# Reading a nanobody interface with a DUF1934 protein

The starting design is a nanobody against a DUF1934 domain-containing protein from the Terrabacteria group.

Target: MKAKIELRVGEQREKVISDGVGFYSKGRLRYFELDQKTKQEVWFDQDKIEIVRKGEVETRLRFRRFGLSSCEVNSQYGCMQVPVRLLKYEIYPLGIYLSYQMNEEDLYHFYWNIEPLG

Starting nanobody: QVQLQESGGGLVQAGGSLRLSCAASGRNLSGRAIGWFRQAPGKEREFVATIFWSIGITYYTDSVKGRFTISRDNAKNTVYLQMNSLKPDDTAVYYCAAYNILSFLYNEPLTKAYWGQGTQVTVSS

The predicted pose of the binder on its target:
Amino acid sequence: MKAKIELRVGEQREKVISDGVGFYSKGRLRYFELDQKTKQEVWFDQDKIEIVRKGEVETRLRFRRFGLSSCEVNSQYGCMQVPVRLLKYEIYPLGIYLSYQMNEEDLYHFYWNIEPLG
Amino acid sequence: QVQLQESGGGLVQAGGSLRLSCAASGRNLSGRAIGWFRQAPGKEREFVATIFWSIGITYYTDSVKGRFTISRDNAKNTVYLQMNSLKPDDTAVYYCAAYNILSFLYNEPLTKAYWGQGTQVTVSS
Repeated sequence: MKAKIELRVGEQREKVISDGVGFYSKGRLRYFELDQKTKQEVWFDQDKIEIVRKGEVETRLRFRRFGLSSCEVNSQYGCMQVPVRLLKYEIYPLGIYLSYQMNEEDLYHFYWNIEPLG
Repeated sequence: QVQLQESGGGLVQAGGSLRLSCAASGRNLSGRAIGWFRQAPGKEREFVATIFWSIGITYYTDSVKGRFTISRDNAKNTVYLQMNSLKPDDTAVYYCAAYNILSFLYNEPLTKAYWGQGTQVTVSS
């Protein structure tokens, strides 16, 4: 179904990544970032979330409550893995909060808000 | 944690060239970008160029495309910025920074970046 999907990042939700019409279904989000060219697709359930961002490079974040999490960066010039660790993952009826650590140092915060249209 | 040391700045005539070096020490460069930022007096620090350490992908701000080239030497843990066709507007303190690639890709504030001390580049008319 169509939905307005907002993605904000940062501990204070200060950076808007997406805010526009996308598609929402059970366990799946699809939307463009503000540039209307970079695409994101999210698959999620109670135990895991996977985020694919398709721009000049493709990034694939996989977080699991139980087991190993991963970050892949793919491009026409090669691919690489980046160590990540899930810190917090909460699902709400019309929202998702995700917190994770990269390279055992940096903290990232993702906030999704979903507003169904119709 | 990462420590960065810039070198190679100086005074050069317009149209000339300089090569800046950024020697990185410490661990865990995998998953990081190393890039150059510059700050002219009275202006905010601005992005110049970056390279993803592990796969060599590069990005440049528009004003330096075709004139500047960023590269790396894995054996020396060093990133270079070759600056050609220099203009007076390129005058600034140039800083090397190391940061996670997701910070760059999501255009997040670089509050958790490691920064060098800076090296002065002055381009005279």

Structures and binding effects here are computed, not measured, and may be mistaken. Numbering is sequential along each chain, and substitutions are always in the nanobody.

The nanobody sits mostly against the target's strands. Its CDR3 lays Ile101, Leu102, Leu105 and Tyr106 on largely hydrophobic side chains, while CDR2 touches target Ser75 and Met80. In CDR1, Arg32 forms salt bridges with target Glu105 and Asp106.

## 1. Position 106

Glycine in place of Tyr106 underperforms the starting design in silico. The CDR3 tyrosine rests against target Ile17, Arg53 and Phe110, and without it no reliable pose emerges. Glycine probably leaves that surface uncovered and loosens the loop.

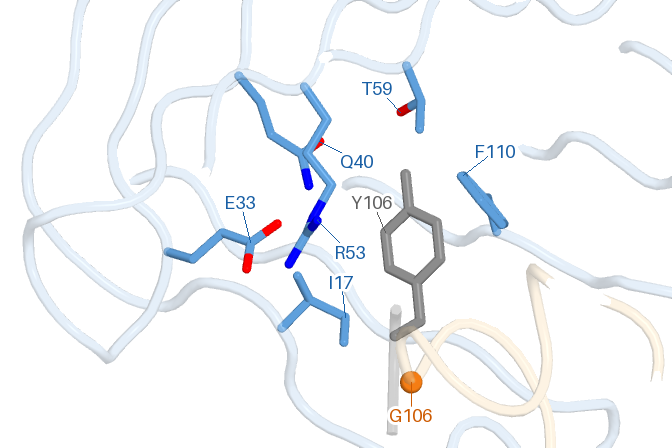
Glycine (orange) in place of Tyr106 (gray), overlaid on the earlier pose, with target Ile17, Arg53 and Phe110 in blue. Dashes in these pictures mark polar contacts in a single prediction; the text goes by what most predictions agree on, which may be fewer bonds.

## 2. Position 102

Methionine in place of Leu102 performs about as well as the start, which stays. It keeps this CDR3 position's contacts with target Leu61, Met102 and Tyr108 but loses target Tyr100. Either flexible or branched hydrophobic chains seem to fit.

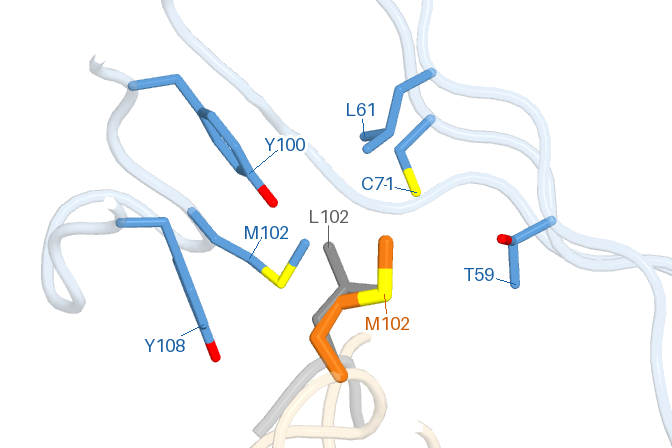
Methionine in place of Leu102, near target Leu61, Tyr100, Met102 and Tyr108.

## 3. Position 108

Leucine in place of Glu108 outperforms the start by a wide margin in silico and becomes the best design so far. Both residues touch target Val9 and Tyr108, and leucine adds target Lys15. A nonpolar CDR3 side chain likely suits this patch better than a carboxylate that must shed water. The gain comes despite losses elsewhere, including Arg32's salt bridge to target Asp106.

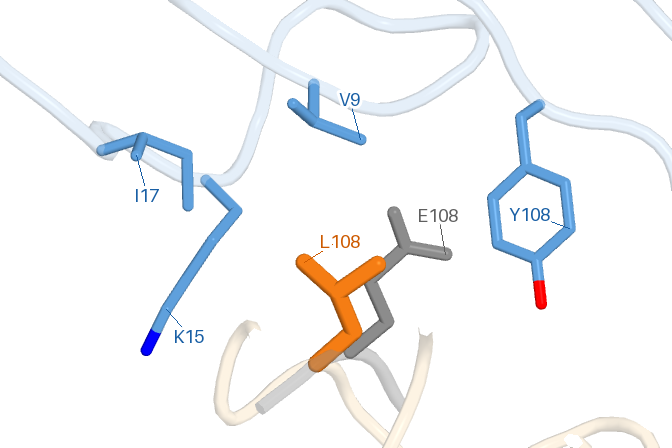
Leucine in place of Glu108, near target Val9, Lys15 and Tyr108.

## 4. Positions 103 and 106

With tyrosine in place of Ser103 and isoleucine in place of Tyr106, the design greatly underperforms the best design so far and is dropped. Its placement is uncertain. Ser103 hydrogen-bonds to target Tyr108, where a ring might crowd, and isoleucine lacks Tyr106's broad face. Either could be responsible.

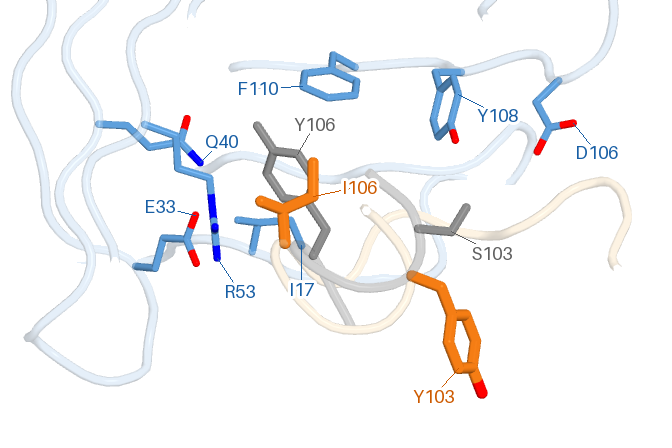
Both substitutions overlaid on the earlier pose, near target Ile17, Arg53, Tyr108 and Phe110.

## 5. Position 112

Arginine in place of Lys112 makes little computed difference and is not kept. Both positively charged side chains lie against target Asp106, so this CDR3 contact is essentially unchanged.

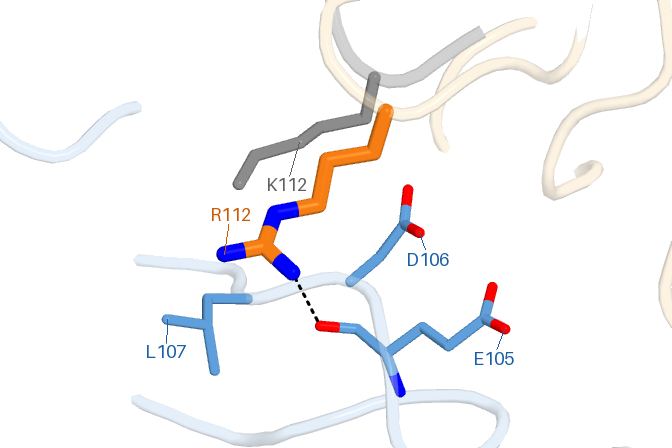
Arginine in place of Lys112, beside target Asp106.

## 6. Positions 32, 101 and 106

This design has glutamine in place of Arg32, tryptophan in place of Ile101 and glutamine in place of Tyr106. It underperforms heavily, with no dependable pose, and is discarded. It removes the charge pairing with target Glu105, adds bulk where Ile101 meets target Val73 and Met80, and loses the tyrosine ring. Their effects cannot be separated.

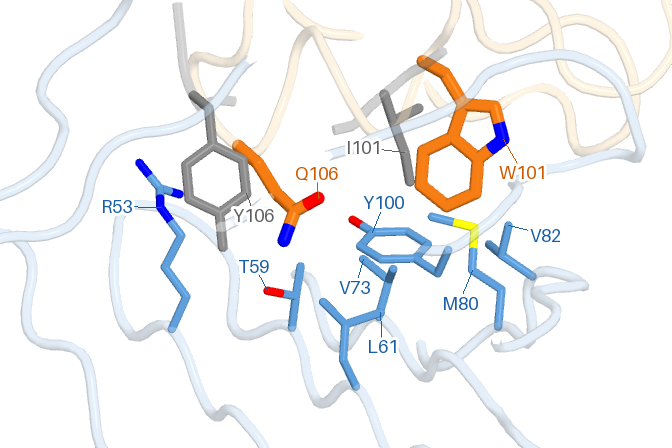
Tryptophan at 101 and glutamine at 106, with target Arg53, Val73 and Met80.

## 7. Positions 102, 105 and 106

Serine in place of Leu102, tyrosine in place of Leu105 and phenylalanine in place of Tyr106 together underperform by a large margin and are set aside. The model cannot place this nanobody with confidence. Serine offers little to Leu102's hydrophobic site, and Leu105's spot against target Val57 receives a ring, so phenylalanine itself cannot be judged.

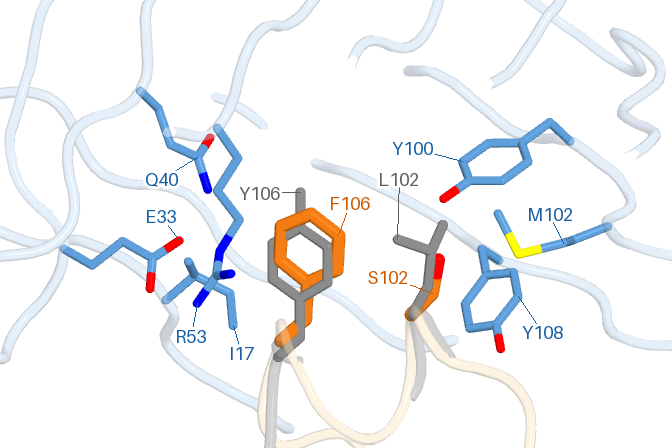
Serine at 102 and phenylalanine at 106, with target Ile17, Arg53, Met102 and Tyr108.

## 8. Positions 31, 55 and 100

Combining proline in place of Gly31, valine in place of Ile55 and aspartate in place of Asn100 underperforms in silico, so the best design so far stands. Proline settles against target Val82, Pro83 and Asn103, which glycine at most grazed. Valine keeps target Cys79 and Met80 and adds Gly78. Aspartate trades hydrogen bonds to target Asn103 and Asp106 for one to Tyr108, and sits near the negative Asp106. Repulsion is a plausible but untested cause.

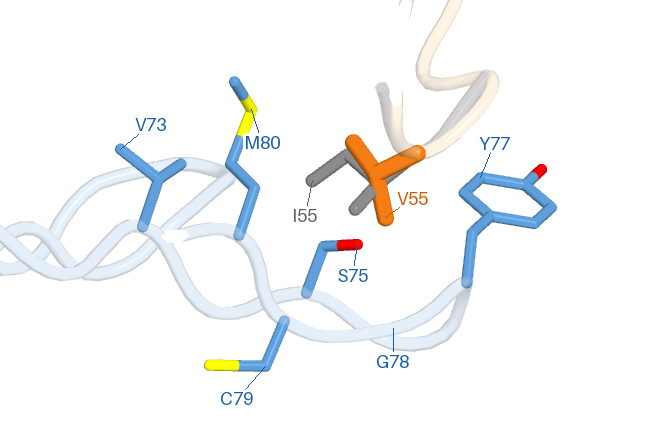
Valine in place of Ile55, beside target Gly78, Cys79 and Met80.

## 9. Positions 31 and 59

Glutamate in place of Gly31 with isoleucine in place of Tyr59 comes out roughly level, and neither is kept. Glutamate reaches target Pro83, while isoleucine only brushes target Glu56, on which the CDR2 tyrosine rested. The nanobody's Phe52 picks up target Val57 and Val73, perhaps compensating.

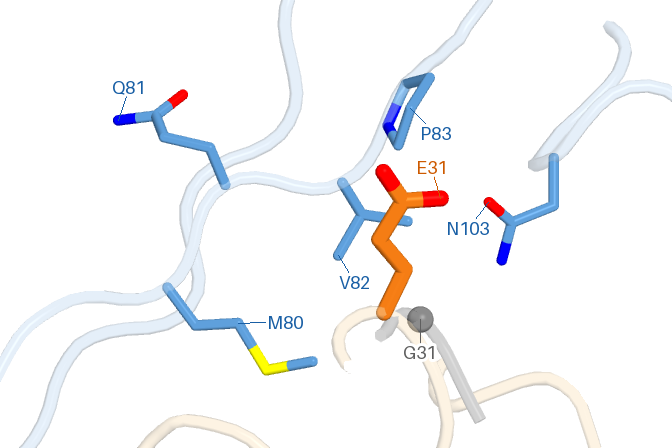
Glutamate in place of Gly31, near target Val82, Pro83 and Asn103.

## 10. Positions 54, 55 and 114

A design with leucine in place of Ser54, asparagine in place of Ile55 and tryptophan in place of Tyr114 sharply underperforms and is dropped. No trustworthy pose results. Polar asparagine may cover target Cys79 and Met80 poorly, leucine may crowd that methionine, and tryptophan lacks the hydroxyl Tyr114 offers target Glu105.

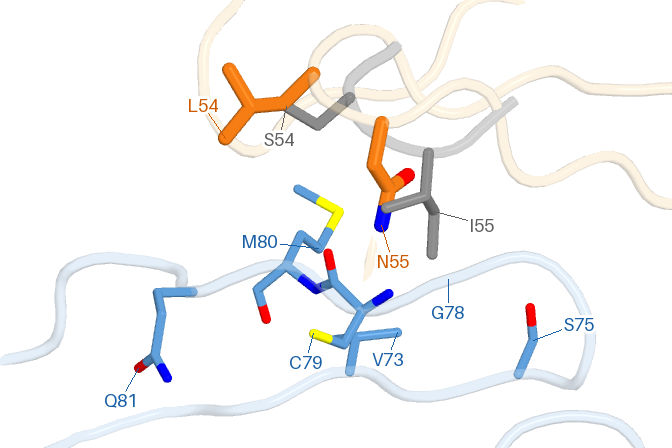
Leucine at 54 and asparagine at 55, near target Cys79 and Met80.

## 11. Positions 28 and 106

Histidine in place of Asn28 plus glutamine in place of Tyr106 underperforms severely and is not kept. The pose is again uncertain. Asn28, in CDR1, has no persistent target contact, making the lost tyrosine the likelier cause.

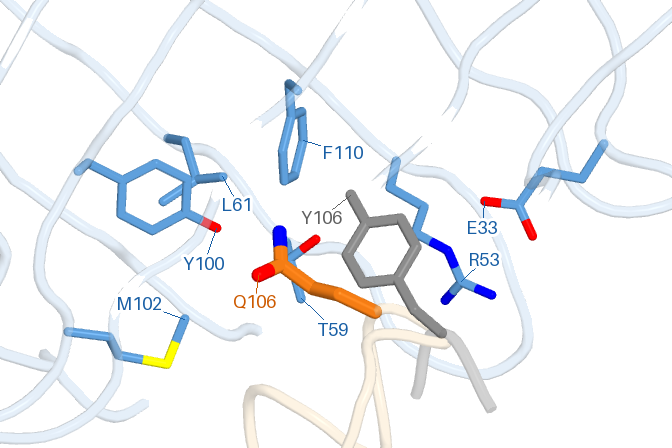
Glutamine in place of Tyr106, with target Glu33, Arg53 and Phe110.

## 12. Position 106

Lysine in place of Tyr106 greatly underperforms in silico and is discarded. No convincing pose is found. Like glycine, isoleucine and glutamine, lysine presumably cannot reproduce the ring's packing on target Ile17, Arg53 and Phe110, and its charge may also repel the arginine.

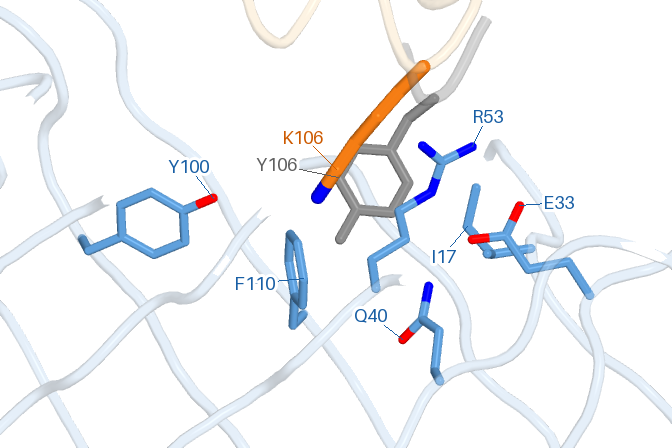
Lysine in place of Tyr106, near target Ile17, Arg53 and Phe110.

## 13. Position 59

With methionine in place of Tyr59, the design underperforms, and tyrosine stays. Contact shifts from target Glu56 to Val57, and the nanobody's Phe52 gains target Val73 and Met80. The contacts don't explain the drop, since design 9 largely gave up Glu56 and held level.

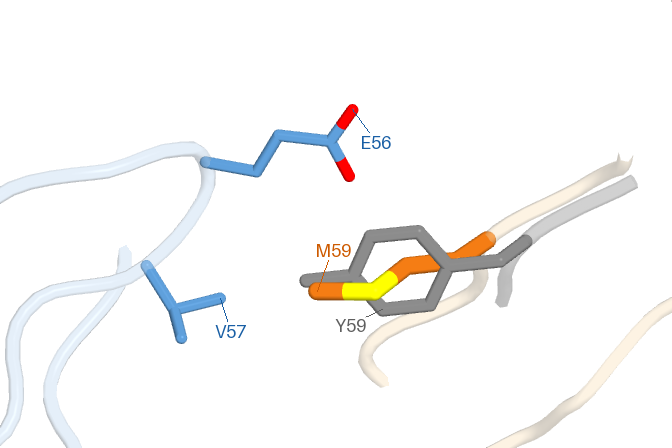
Methionine in place of Tyr59, beside target Glu56 and Val57.

## 14. Positions 100, 105 and 114

Arginine in place of Asn100, methionine in place of Leu105 and phenylalanine in place of Tyr114 underperform by a wide margin and are left behind. The pose is unreliable. Arginine may be too long for Asn100's place by target Met102, Asn103 and Asp106, methionine changes the shape against target Val57, and phenylalanine cannot hydrogen-bond to target Glu105.

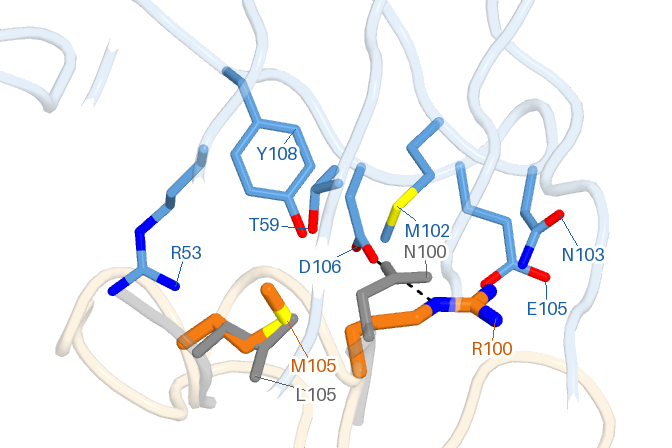
Arginine at 100 and methionine at 105, with target Arg53, Asn103 and Asp106.

## 15. Positions 54 and 103

Aspartate in place of both Ser54 and Ser103 outperforms the best design so far in silico, and both carry forward. Asp54 still touches target Met80, and Asp103 still hydrogen-bonds to target Tyr108. The nanobody's Asn100 regains its bond to that tyrosine, and Ile57 shifts toward target Tyr77. A carboxylate may accept the tyrosine's hydrogen bond better than serine does, but neither substitution is tested alone.

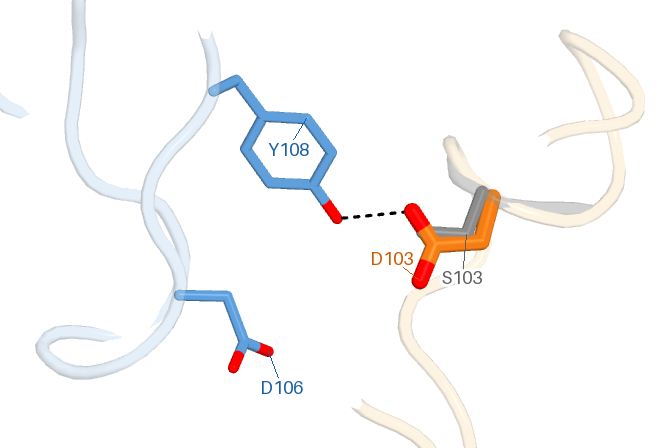
Aspartate in place of Ser103, near target Asp106 and Tyr108.

## 16. Position 105

Tyrosine in place of Leu105 substantially underperforms the new best and is dropped. It retains the backbone hydrogen bond to target Arg53 and the packing on target Val57. Elsewhere, the nanobody's Arg27 loses a salt bridge to target Glu105, while Arg32 regains one to target Asp106. These contacts don't account for so large a fall.

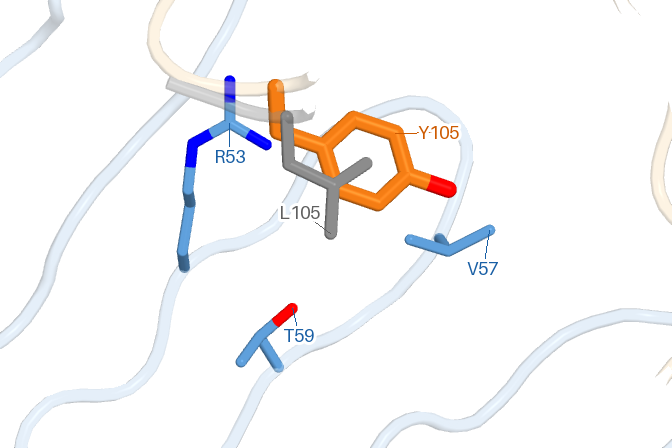
Tyrosine in place of Leu105, beside target Arg53, Val57 and Thr59.

## 17. Positions 34, 100 and 102

Valine in place of Ile34, serine in place of Asn100 and methionine in place of Leu102 together outperform in silico, giving a new best design so far. Position 34, in CDR1, has no lasting target contact either way. Serine keeps only the hydrogen bond to target Tyr108, letting go of target Met102, Asn103 and Asp106. Methionine exchanges target Tyr100 for Thr59 and Leu61. It was neutral alone in design 2, so the gain may depend on its new neighbors.

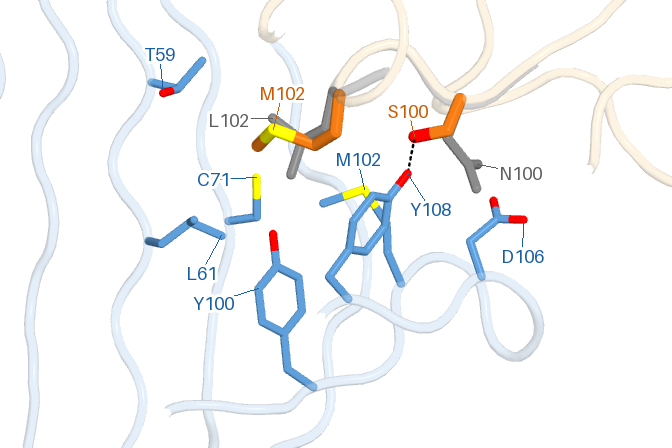
Serine at 100 and methionine at 102, with target Thr59, Leu61 and Tyr108.

## 18. Position 57

Leucine in place of Ile57 performs on a par with the best design so far, so isoleucine remains. This CDR2 position keeps target Tyr77 and loses Ser75, suggesting that the exact branching matters little.

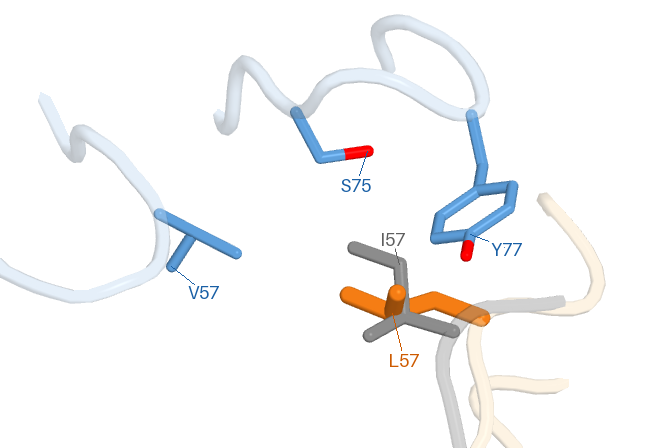
Leucine in place of Ile57, near target Ser75 and Tyr77.

## What this target wants

Design 17 is the best overall, far outperforming the start in silico with a confidently modelled interface. It carries Val34, Asp54, Ser100, Met102, Asp103 and Leu108.

Final nanobody: QVQLQESGGGLVQAGGSLRLSCAASGRNLSGRAVGWFRQAPGKEREFVATIFWDIGITYYTDSVKGRFTISRDNAKNTVYLQMNSLKPDDTAVYYCAAYSIMDFLYNLPLTKAYWGQGTQVTVSS

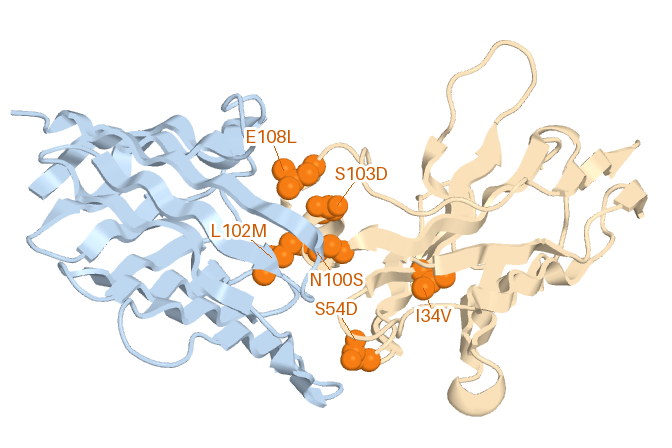
The final complex, target pale blue and nanobody pale orange, with side chains that differ from the start as orange spheres.

The predictions favor a hydrophobic CDR3 core. Leucine at 108, against target Val9, Lys15 and Tyr108, is the clearest single gain. Tyr106 covers target Ile17, Arg53 and Phe110 and finally also hydrogen-bonds to target Gln40. Position 105 prefers leucine, and 102 accepts leucine or methionine.

Around that core, the favored design has small polar residues at 100 and 103 bonding to target Tyr108, and isoleucines at 55 and 101 on target Met80. Arg27, Arg32 and Tyr114 engage target Glu105. Evidence for these comes from modelled contacts and combined substitutions, so it is weaker.

The predictions argue against replacing Tyr106, and against glutamate at 108, tyrosine at 105 and methionine at 59. More tentatively, they discourage aspartate at 100, near target Asp106.